# Reading the interface between a minibinder and ApaG

A proline sits in a strand of Protein ApaG, our target, with an arginine, a tryptophan and a phenylalanine from a 64-residue helical minibinder gathered around its ring. All structures and changes in binding described here are computed, with none measured.

Target sequence: MYRALTRDIEVVVEPFYLEEQSDPEDDRYVWGYRIVISNNSGVAVRLVNRYWNITDQNGQVDEVTGPGVVGEQPRLSPGDTYEYSSGCPLDTPSGLMFGHYQMETDEGELFDVDIPAFSLDSPGLLRVLN

Starting binder, our first lead: RKYTVSVSIQMMDALGRQWREADEEERPKIKAALLRVIAAMHRDGHNRWANFYEPMVRAGRMSE

A model of the two together, with the target as the first chain:
């Protein structure tokens, strides 16, 4: 589990390798990740935009930006939690993801909430490293 | 027109939300739209992402 805290907004990420969607013989490696966002602050925020840096083990980078997450821009009141899952394909057996969410308060203030950097690791790679 | 990987993913996200909200009569039309975006991803050189989305869309399991 990976965790970051920004202005009392907690982002927890759990990545997991998807063996059934992967085919290492064809350089296809797929991960899912579960994200839980908890607003432990005293102000309501709406998730407006996301930014991801996705880097494979060879240093090839995809940068993904866009409105919301999974087609939604959730509003989190104080004490609310929002959970979603998505996935990431790489051409390599390992990589790295990090990013941020841009949040907006009811008064129109914009600020970034960190997504913790997390590694994408496949089971075959981990065994080799033994 | 050639789309960036970000724009293509944004289209998949928006159509995925429509899919989740749709009834059984609407879903075949949304599936066809998803497959058209996947074809555009291949055209635009975003094959890794197209190959990621295509099996989910064909199985009718777009993003729960």
């Amino acid at each position: 589990m990976y965790r970051a805290l920004t202005r009392d907004i907690e982002v927890v990420v759990e990545p997991f390798y998807l063996e059934e969607q992967s085919d290492p013989e064809d350089d296809r490696y797929v991960w899912g990740y579960r994200i839980v966002i908890s607003n432990n602050s005293g102000v309501a925020v709406r998730l407006v935009n996301r930014y991801w840096n996705i880097t494979d083990q060879n240093g090839q980078v995809d940068e993904v930006t866009g409105p919301g997450v999974v087609g939604e821009q959730p509003r989190l009141s104080p004490g609310d939690t929002y959970e979603y899952s998505s996935g990431c394909p790489l051409d390599t057996p390992s990589g790295l993801m990090f990013g941020h969410y841009q949040m907006e308060t009811d008064e129109g203030e914009l600020f970034d909430v960190d997504i913790p950097a997390f590694s994408l690791d496949s089971p075959g790679l981990l065994r080799v490293l033994n | 027109r050639k789309y960036t990987v970000s724009v293509s993913i944004q289209m998949m996200d928006a159509l995925g939300r429509q899919w989740r909200e749709a009834d059984e009569e609407e879903r075949p039309k949304i599936k066809a739209a998803l497959l058209r975006v996947i074809a555009a991803m291949h055209r635009d050189g975003h094959n890794r992402w197209a190959n990621f989305y295509e099996p989910m869309v064909r199985a009718g399991r777009m993003s729960e």

That proline is the target's Pro89, and binder helix 3 covers it. Helix 1 follows the target's strand through Glu63, Val64 and Thr65 toward the loop bearing Val70, Gly71 and Glu72.

## 1. Q10H and R48F

What happens with Q10H in helix 1 and R48F in helix 3? Predicted affinity decreases sharply, and the variant cannot be placed reliably. The binder's Gln10 hydrogen-bonds to the backbone of target Thr65, while its Arg48 forms salt bridges with target Asp62 and Asp91. Phenylalanine cannot pair with acids, though either change could be responsible.

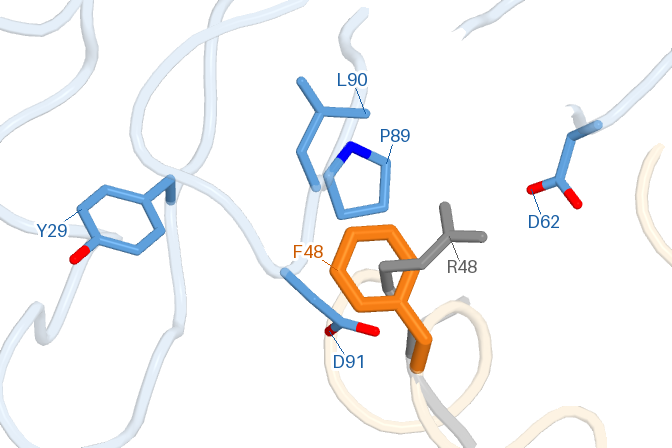
R48F laid onto the earlier pose near target Asp62, Pro89 and Asp91, with the old side chain gray, the new one orange and target residues blue. Here and below, any dashes link polar atoms that lie close in one sampled model; some don't hold up in repeat predictions, and the text doesn't count them.

## 2. I9M and R48I

How about I9M in helix 1 with R48I? This pair is predicted to weaken binding greatly, leaving no trustworthy pose. Binder Ile9 rests against target Val64, where methionine may fit differently. Isoleucine at 48 lacks both arginine's charge and its side-chain hydrogen bond to the backbone of target Pro89.

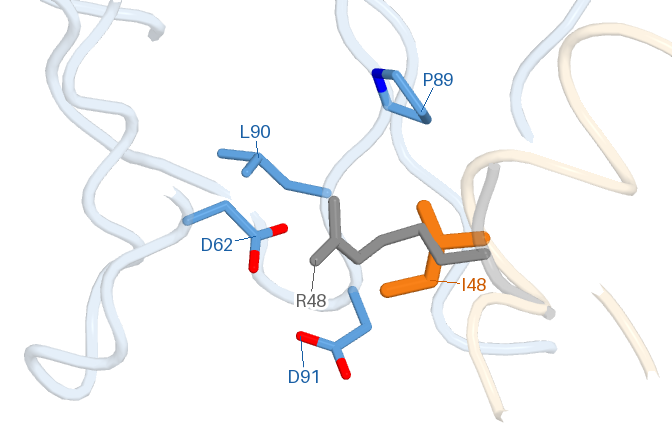
R48I beside target Asp62, Pro89, Leu90 and Asp91.

## 3. D13V and S63P

What follows from D13V in helix 1 and S63P in the tail? By the model, the variant is far less likely to bind, and its position is uncertain. Binder Asp13 forms a salt bridge with target Arg50, whereas binder Ser63 only grazes target Val70. The lost charge is the likelier cause, but proline could also constrain the tail.

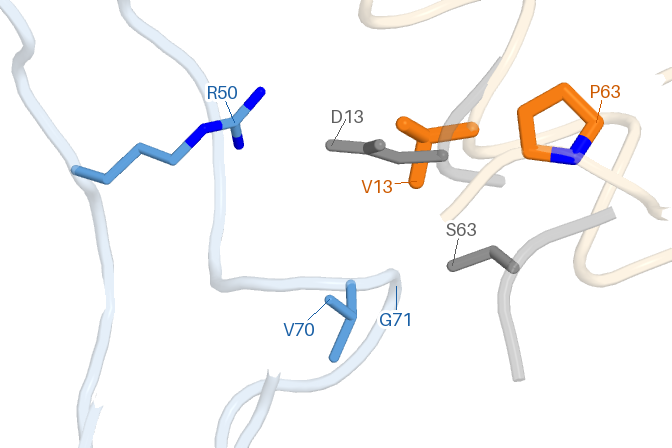
D13V and S63P with target Arg50, Val70 and Gly71.

## 4. S6W

What does S6W do in helix 1? It is expected to reduce affinity severely, and no dependable pose emerges. Binder Ser6 hydrogen-bonds to the backbone of target Glu63 and Thr65. Such a short side chain must lie close to the strand, probably leaving no room for an indole.

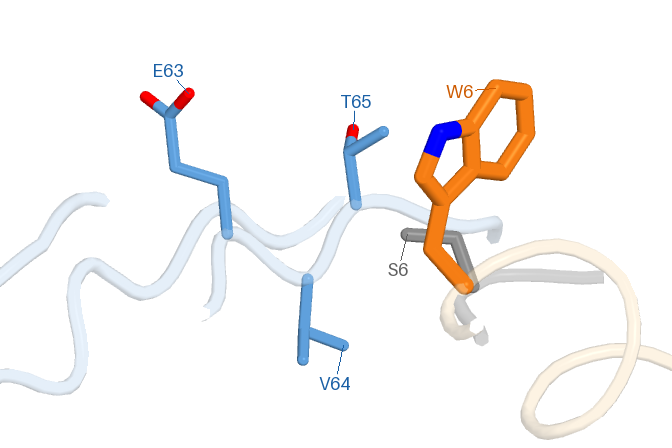
S6W beside target Glu63, Val64 and Thr65.

## 5. R48W and W49Y

Suppose helix 3 takes R48W and W49Y? The combination is predicted to be very harmful, with no reliable placement. Binder Trp49 lies against target Ile54 and Pro89 and hydrogen-bonds to target Asp62. Tyrosine may not reproduce that geometry, but position 48 also loses its charge, so the effects cannot be separated.

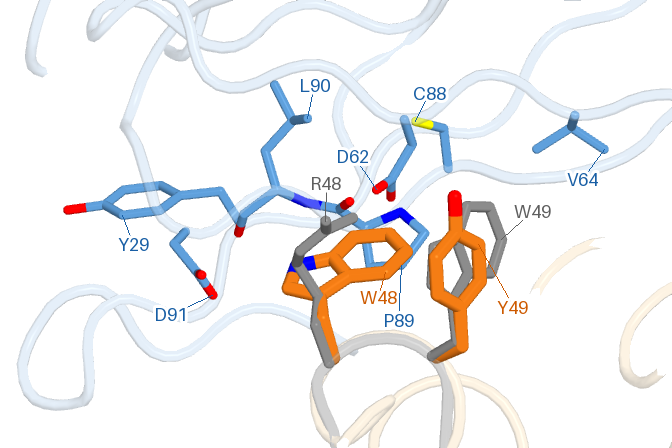
R48W and W49Y laid onto the earlier pose near target Asp62, Pro89 and Asp91.

## 6. F52N

And F52N, a turn further along helix 3? Predicted affinity falls steeply, and the pose becomes uncertain. Binder Phe52 covers target Val30, Gly87 and Pro89. Small, polar asparagine presumably makes a poor partner for this largely nonpolar patch.

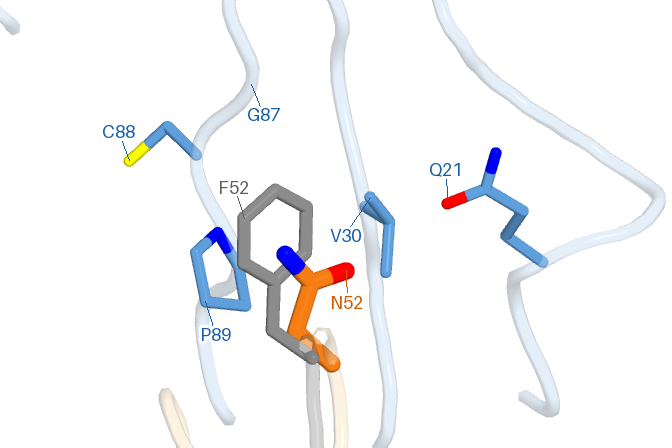
F52N near target Val30, Gly87 and Pro89.

## 7. Q10M and D13N

What comes of Q10M with D13N? They are predicted to weaken binding. Binder Met10 still touches target Pro67 but loses the hydrogen bond to Thr65 and the contact with Gly66. Binder Asn13 leans on target Val70 without a salt bridge to Arg50. Either polar loss could contribute.

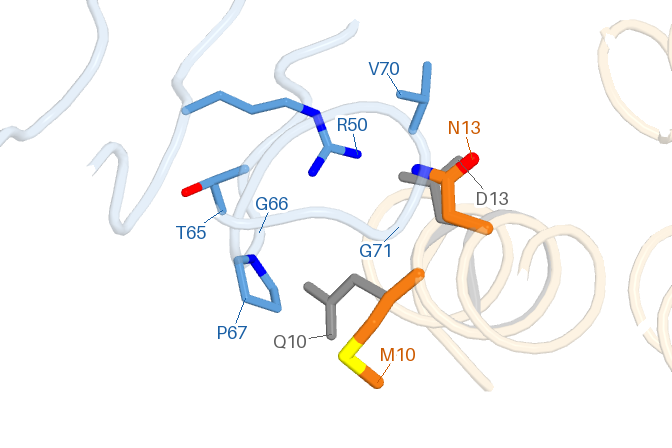
Q10M and D13N near target Arg50, Thr65, Pro67 and Val70.

## 8. D13E and R17K

What if helix 1 takes D13E and R17K? Predicted affinity stays about the same, so the start remains the current lead. Binder Glu13 preserves the salt bridge with target Arg50. Binder Lys17 trades arginine's packing and backbone hydrogen bond at target Gly71 for a salt bridge with Glu72, plausibly an even exchange.

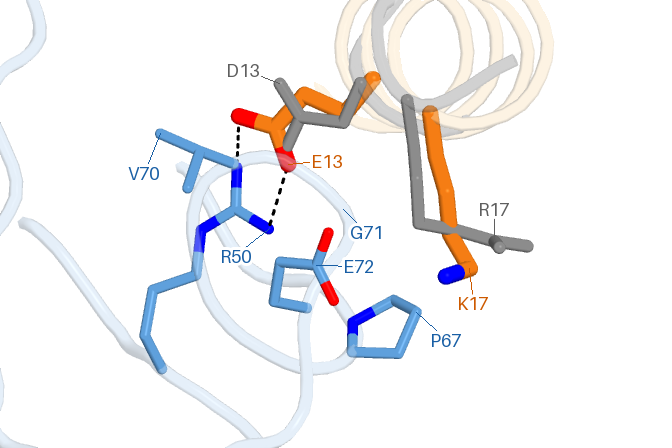
D13E and R17K near target Arg50, Gly71 and Glu72.

## 9. R17K and E64F

How does R17K fare with E64F at the binder's end? Predicted affinity increases, and both changes enter the current lead. Binder Lys17 touches target Gly71 and pairs with Glu72, although binder Glu21 now lies near that same acid. Binder Phe64 brushes target Val70 and Ser86, where glutamate had no lasting contact. Removing a negative charge may suit this acidic target, but neither change is isolated.

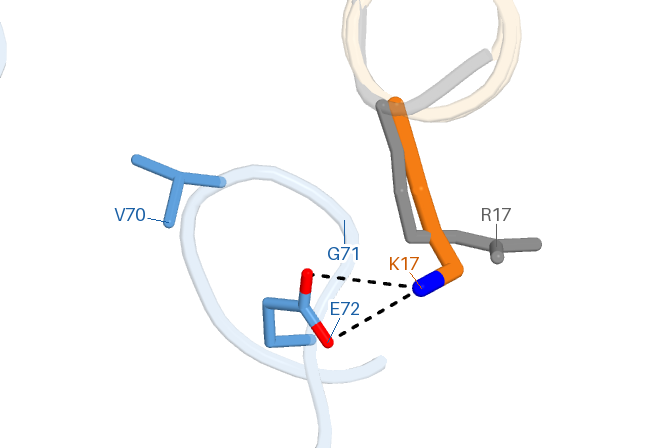
R17K beside target Val70, Gly71 and Glu72.

## 10. F52T

What does F52T do to this lead? It makes the design less likely to bind, by the model. Binder Thr52 retains contact with target Val30 and Pro89 but loses Gly87. Binder Phe64 settles against target Leu18, Val30 and Ser86, apparently without making up for the missing ring.

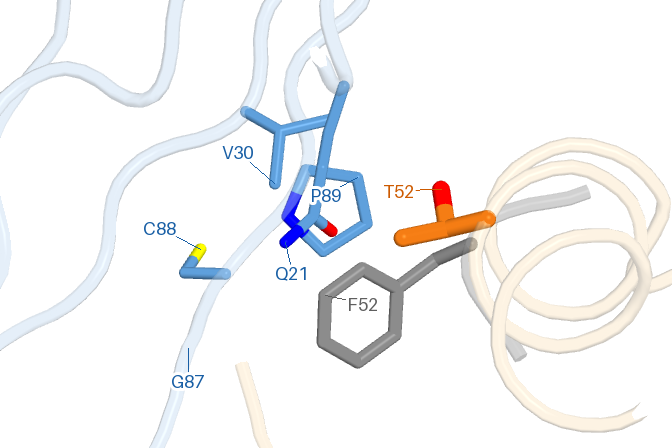
F52T near target Val30, Gly87 and Pro89.

## 11. M56V

Does M56V in helix 3 make a difference? It is predicted to be harmless, with no clear gain, and is not kept. Methionine and valine both merely skim target Gln21, suggesting little is at stake.

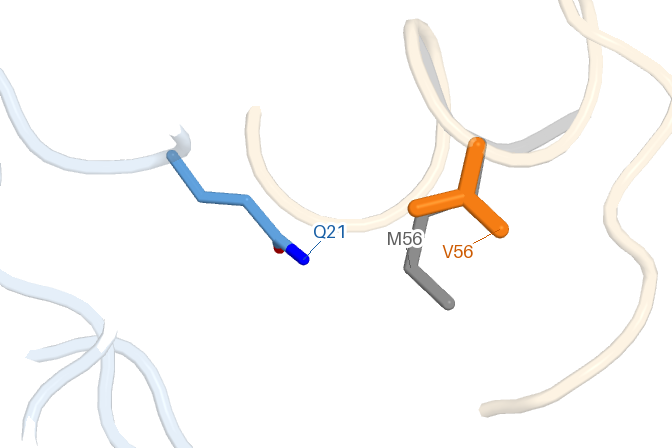
M56V beside target Gln21.

## 12. I9L and F52I

What about I9L with F52I? Together they are expected to reduce affinity greatly, and no convincing pose remains. Both positions stay hydrophobic, but leucine branches differently from the isoleucine on target Val64, and isoleucine lacks the flat face covering target Gly87 and Pro89. Shape probably matters at one or both.

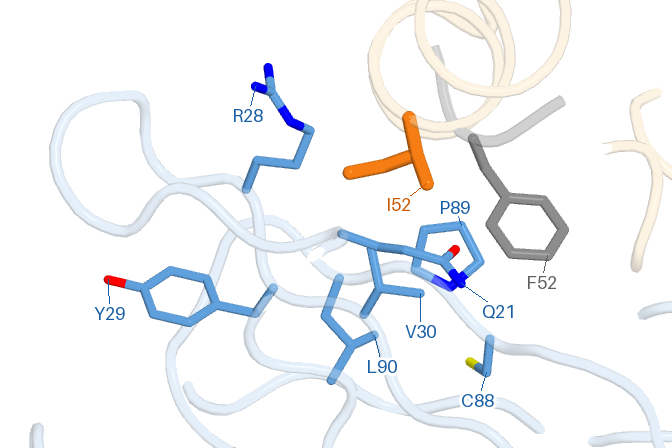
F52I near target Val30, Cys88 and Pro89.

## 13. V5L

What happens with V5L, early in helix 1? It is predicted to strengthen binding and joins the current lead. Binder Val5 has no consistent target contact, whereas the longer leucine reaches target Asp62, a plausible source of the gain. Elsewhere, binder Ser6 adds packing against target Thr65 and binder Arg20 pairs with target Glu72, while binder Gln10 loses its hydrogen bond to the target backbone.

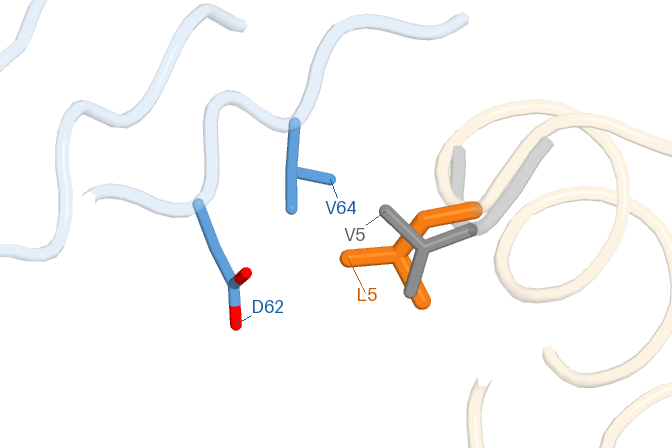
V5L beside target Asp62 and Val64.

## 14. D13E and A33E

And D13E with A33E in helix 2? The pair is expected to enhance affinity, and both are carried forward. Binder Glu13 keeps its contacts with target Arg50 and Val70 and adds a hydrogen bond to the Val70 backbone. Binder position 33 makes no steady contact before or after. Extra reach at 13 is a reasonable explanation, though unproven, and D13E brings no evident gain in trial 8.

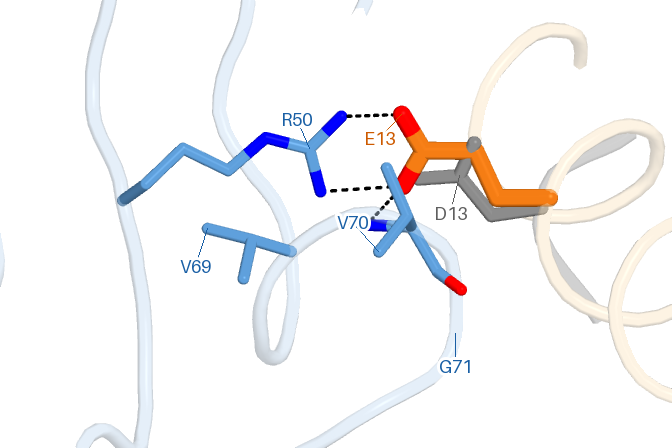
D13E near target Arg50 and Val70.

## 15. N51W

What does N51W bring to helix 3? Predicted affinity hardly moves, and the current lead stands. Binder Asn51 just grazes target Arg28, while tryptophan lies against Arg28, Val30 and Pro89. Binder Glu13, however, loses its hydrogen bond to target Val70, perhaps offsetting the added packing.

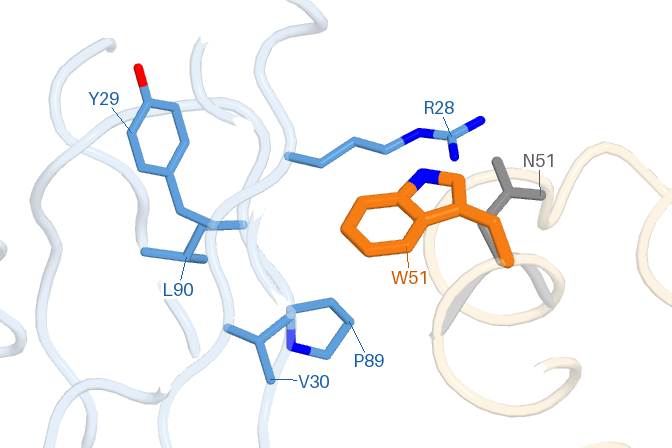
N51W near target Arg28, Val30 and Pro89.

## 16. L5M and E13T

How do L5M and E13T fare? They are predicted to be harmful. Binder Met5 still meets target Asp62. Binder Thr13 touches target Val70 but loses the hydrogen bond there and the salt bridge with Arg50. Those losses seem the likelier cause, even though binder Gln10 now hydrogen-bonds to that arginine.

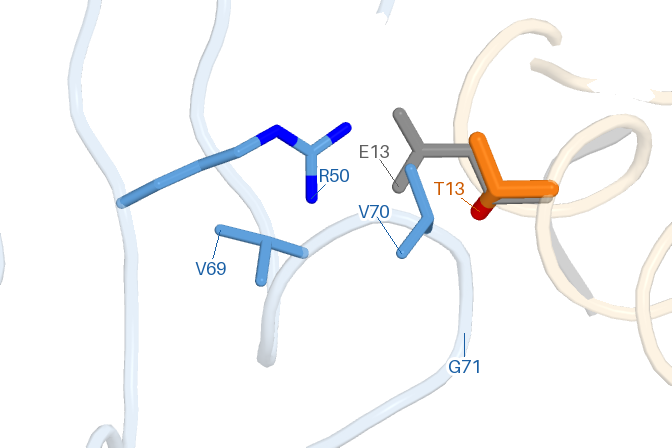
E13T near target Arg50 and Val70.

## 17. R61A

What about R61A in the tail? By the model, binding is about as likely as before, and the change is not kept. Neither side chain holds a steady target contact. Binder Gln10 regains contact with target Thr65 and Gly66, while binder Glu13 loses its hydrogen bond to target Val70, shifts that may cancel.

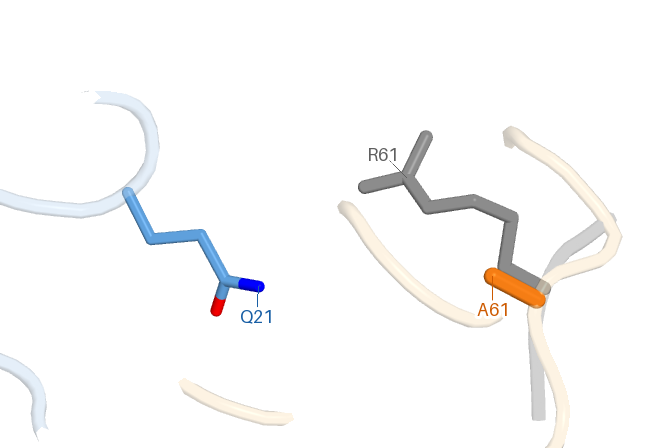
R61A with target Gln21.

## What ApaG wants from a binder

The best design comes from trial 14 and carries V5L, D13E, R17K, A33E and E64F. By the model, it is far more likely to bind than the start, and its interface is confidently predicted.

Final sequence: RKYTLSVSIQMMEALGKQWREADEEERPKIKAELLRVIAAMHRDGHNRWANFYEPMVRAGRMSF

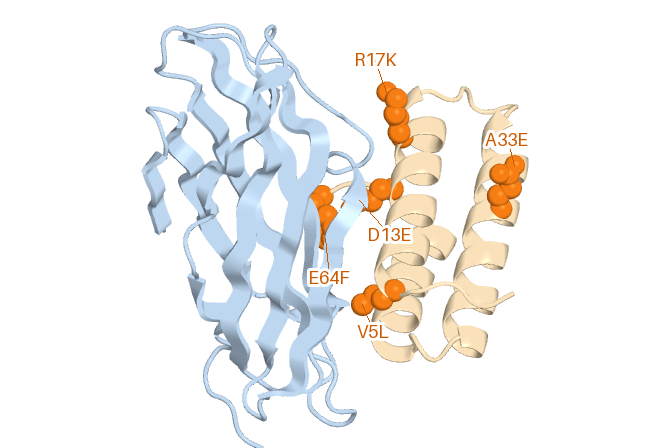
The final complex, with the target pale blue, the binder pale orange and side chains that differ from the start as orange spheres.

Along binder helix 1, the predictions favor leucine at 5 reaching target Asp62, a small hydrogen-bonding serine at 6 against the strand, and an acid at 13 facing target Arg50. The best design also keeps isoleucine at 9 on target Val64, glutamine at 10 on Pro67, and basic residues at 17 and 20 beside the target's Val70 to Glu72 loop.

On helix 3, they favor phenylalanine at 52 over target Val30, Gly87 and Pro89. Arginine at 48, between target Asp62 and Asp91, and tryptophan at 49, against Ile54 and Pro89, also look worth preserving, though that evidence comes from paired changes.

Binder positions 51, 56 and 61 tolerate the substitutions tried. The predictions argue against bulk at 6, neutral side chains at 13 or 48, and giving up the aromatic ring at 52.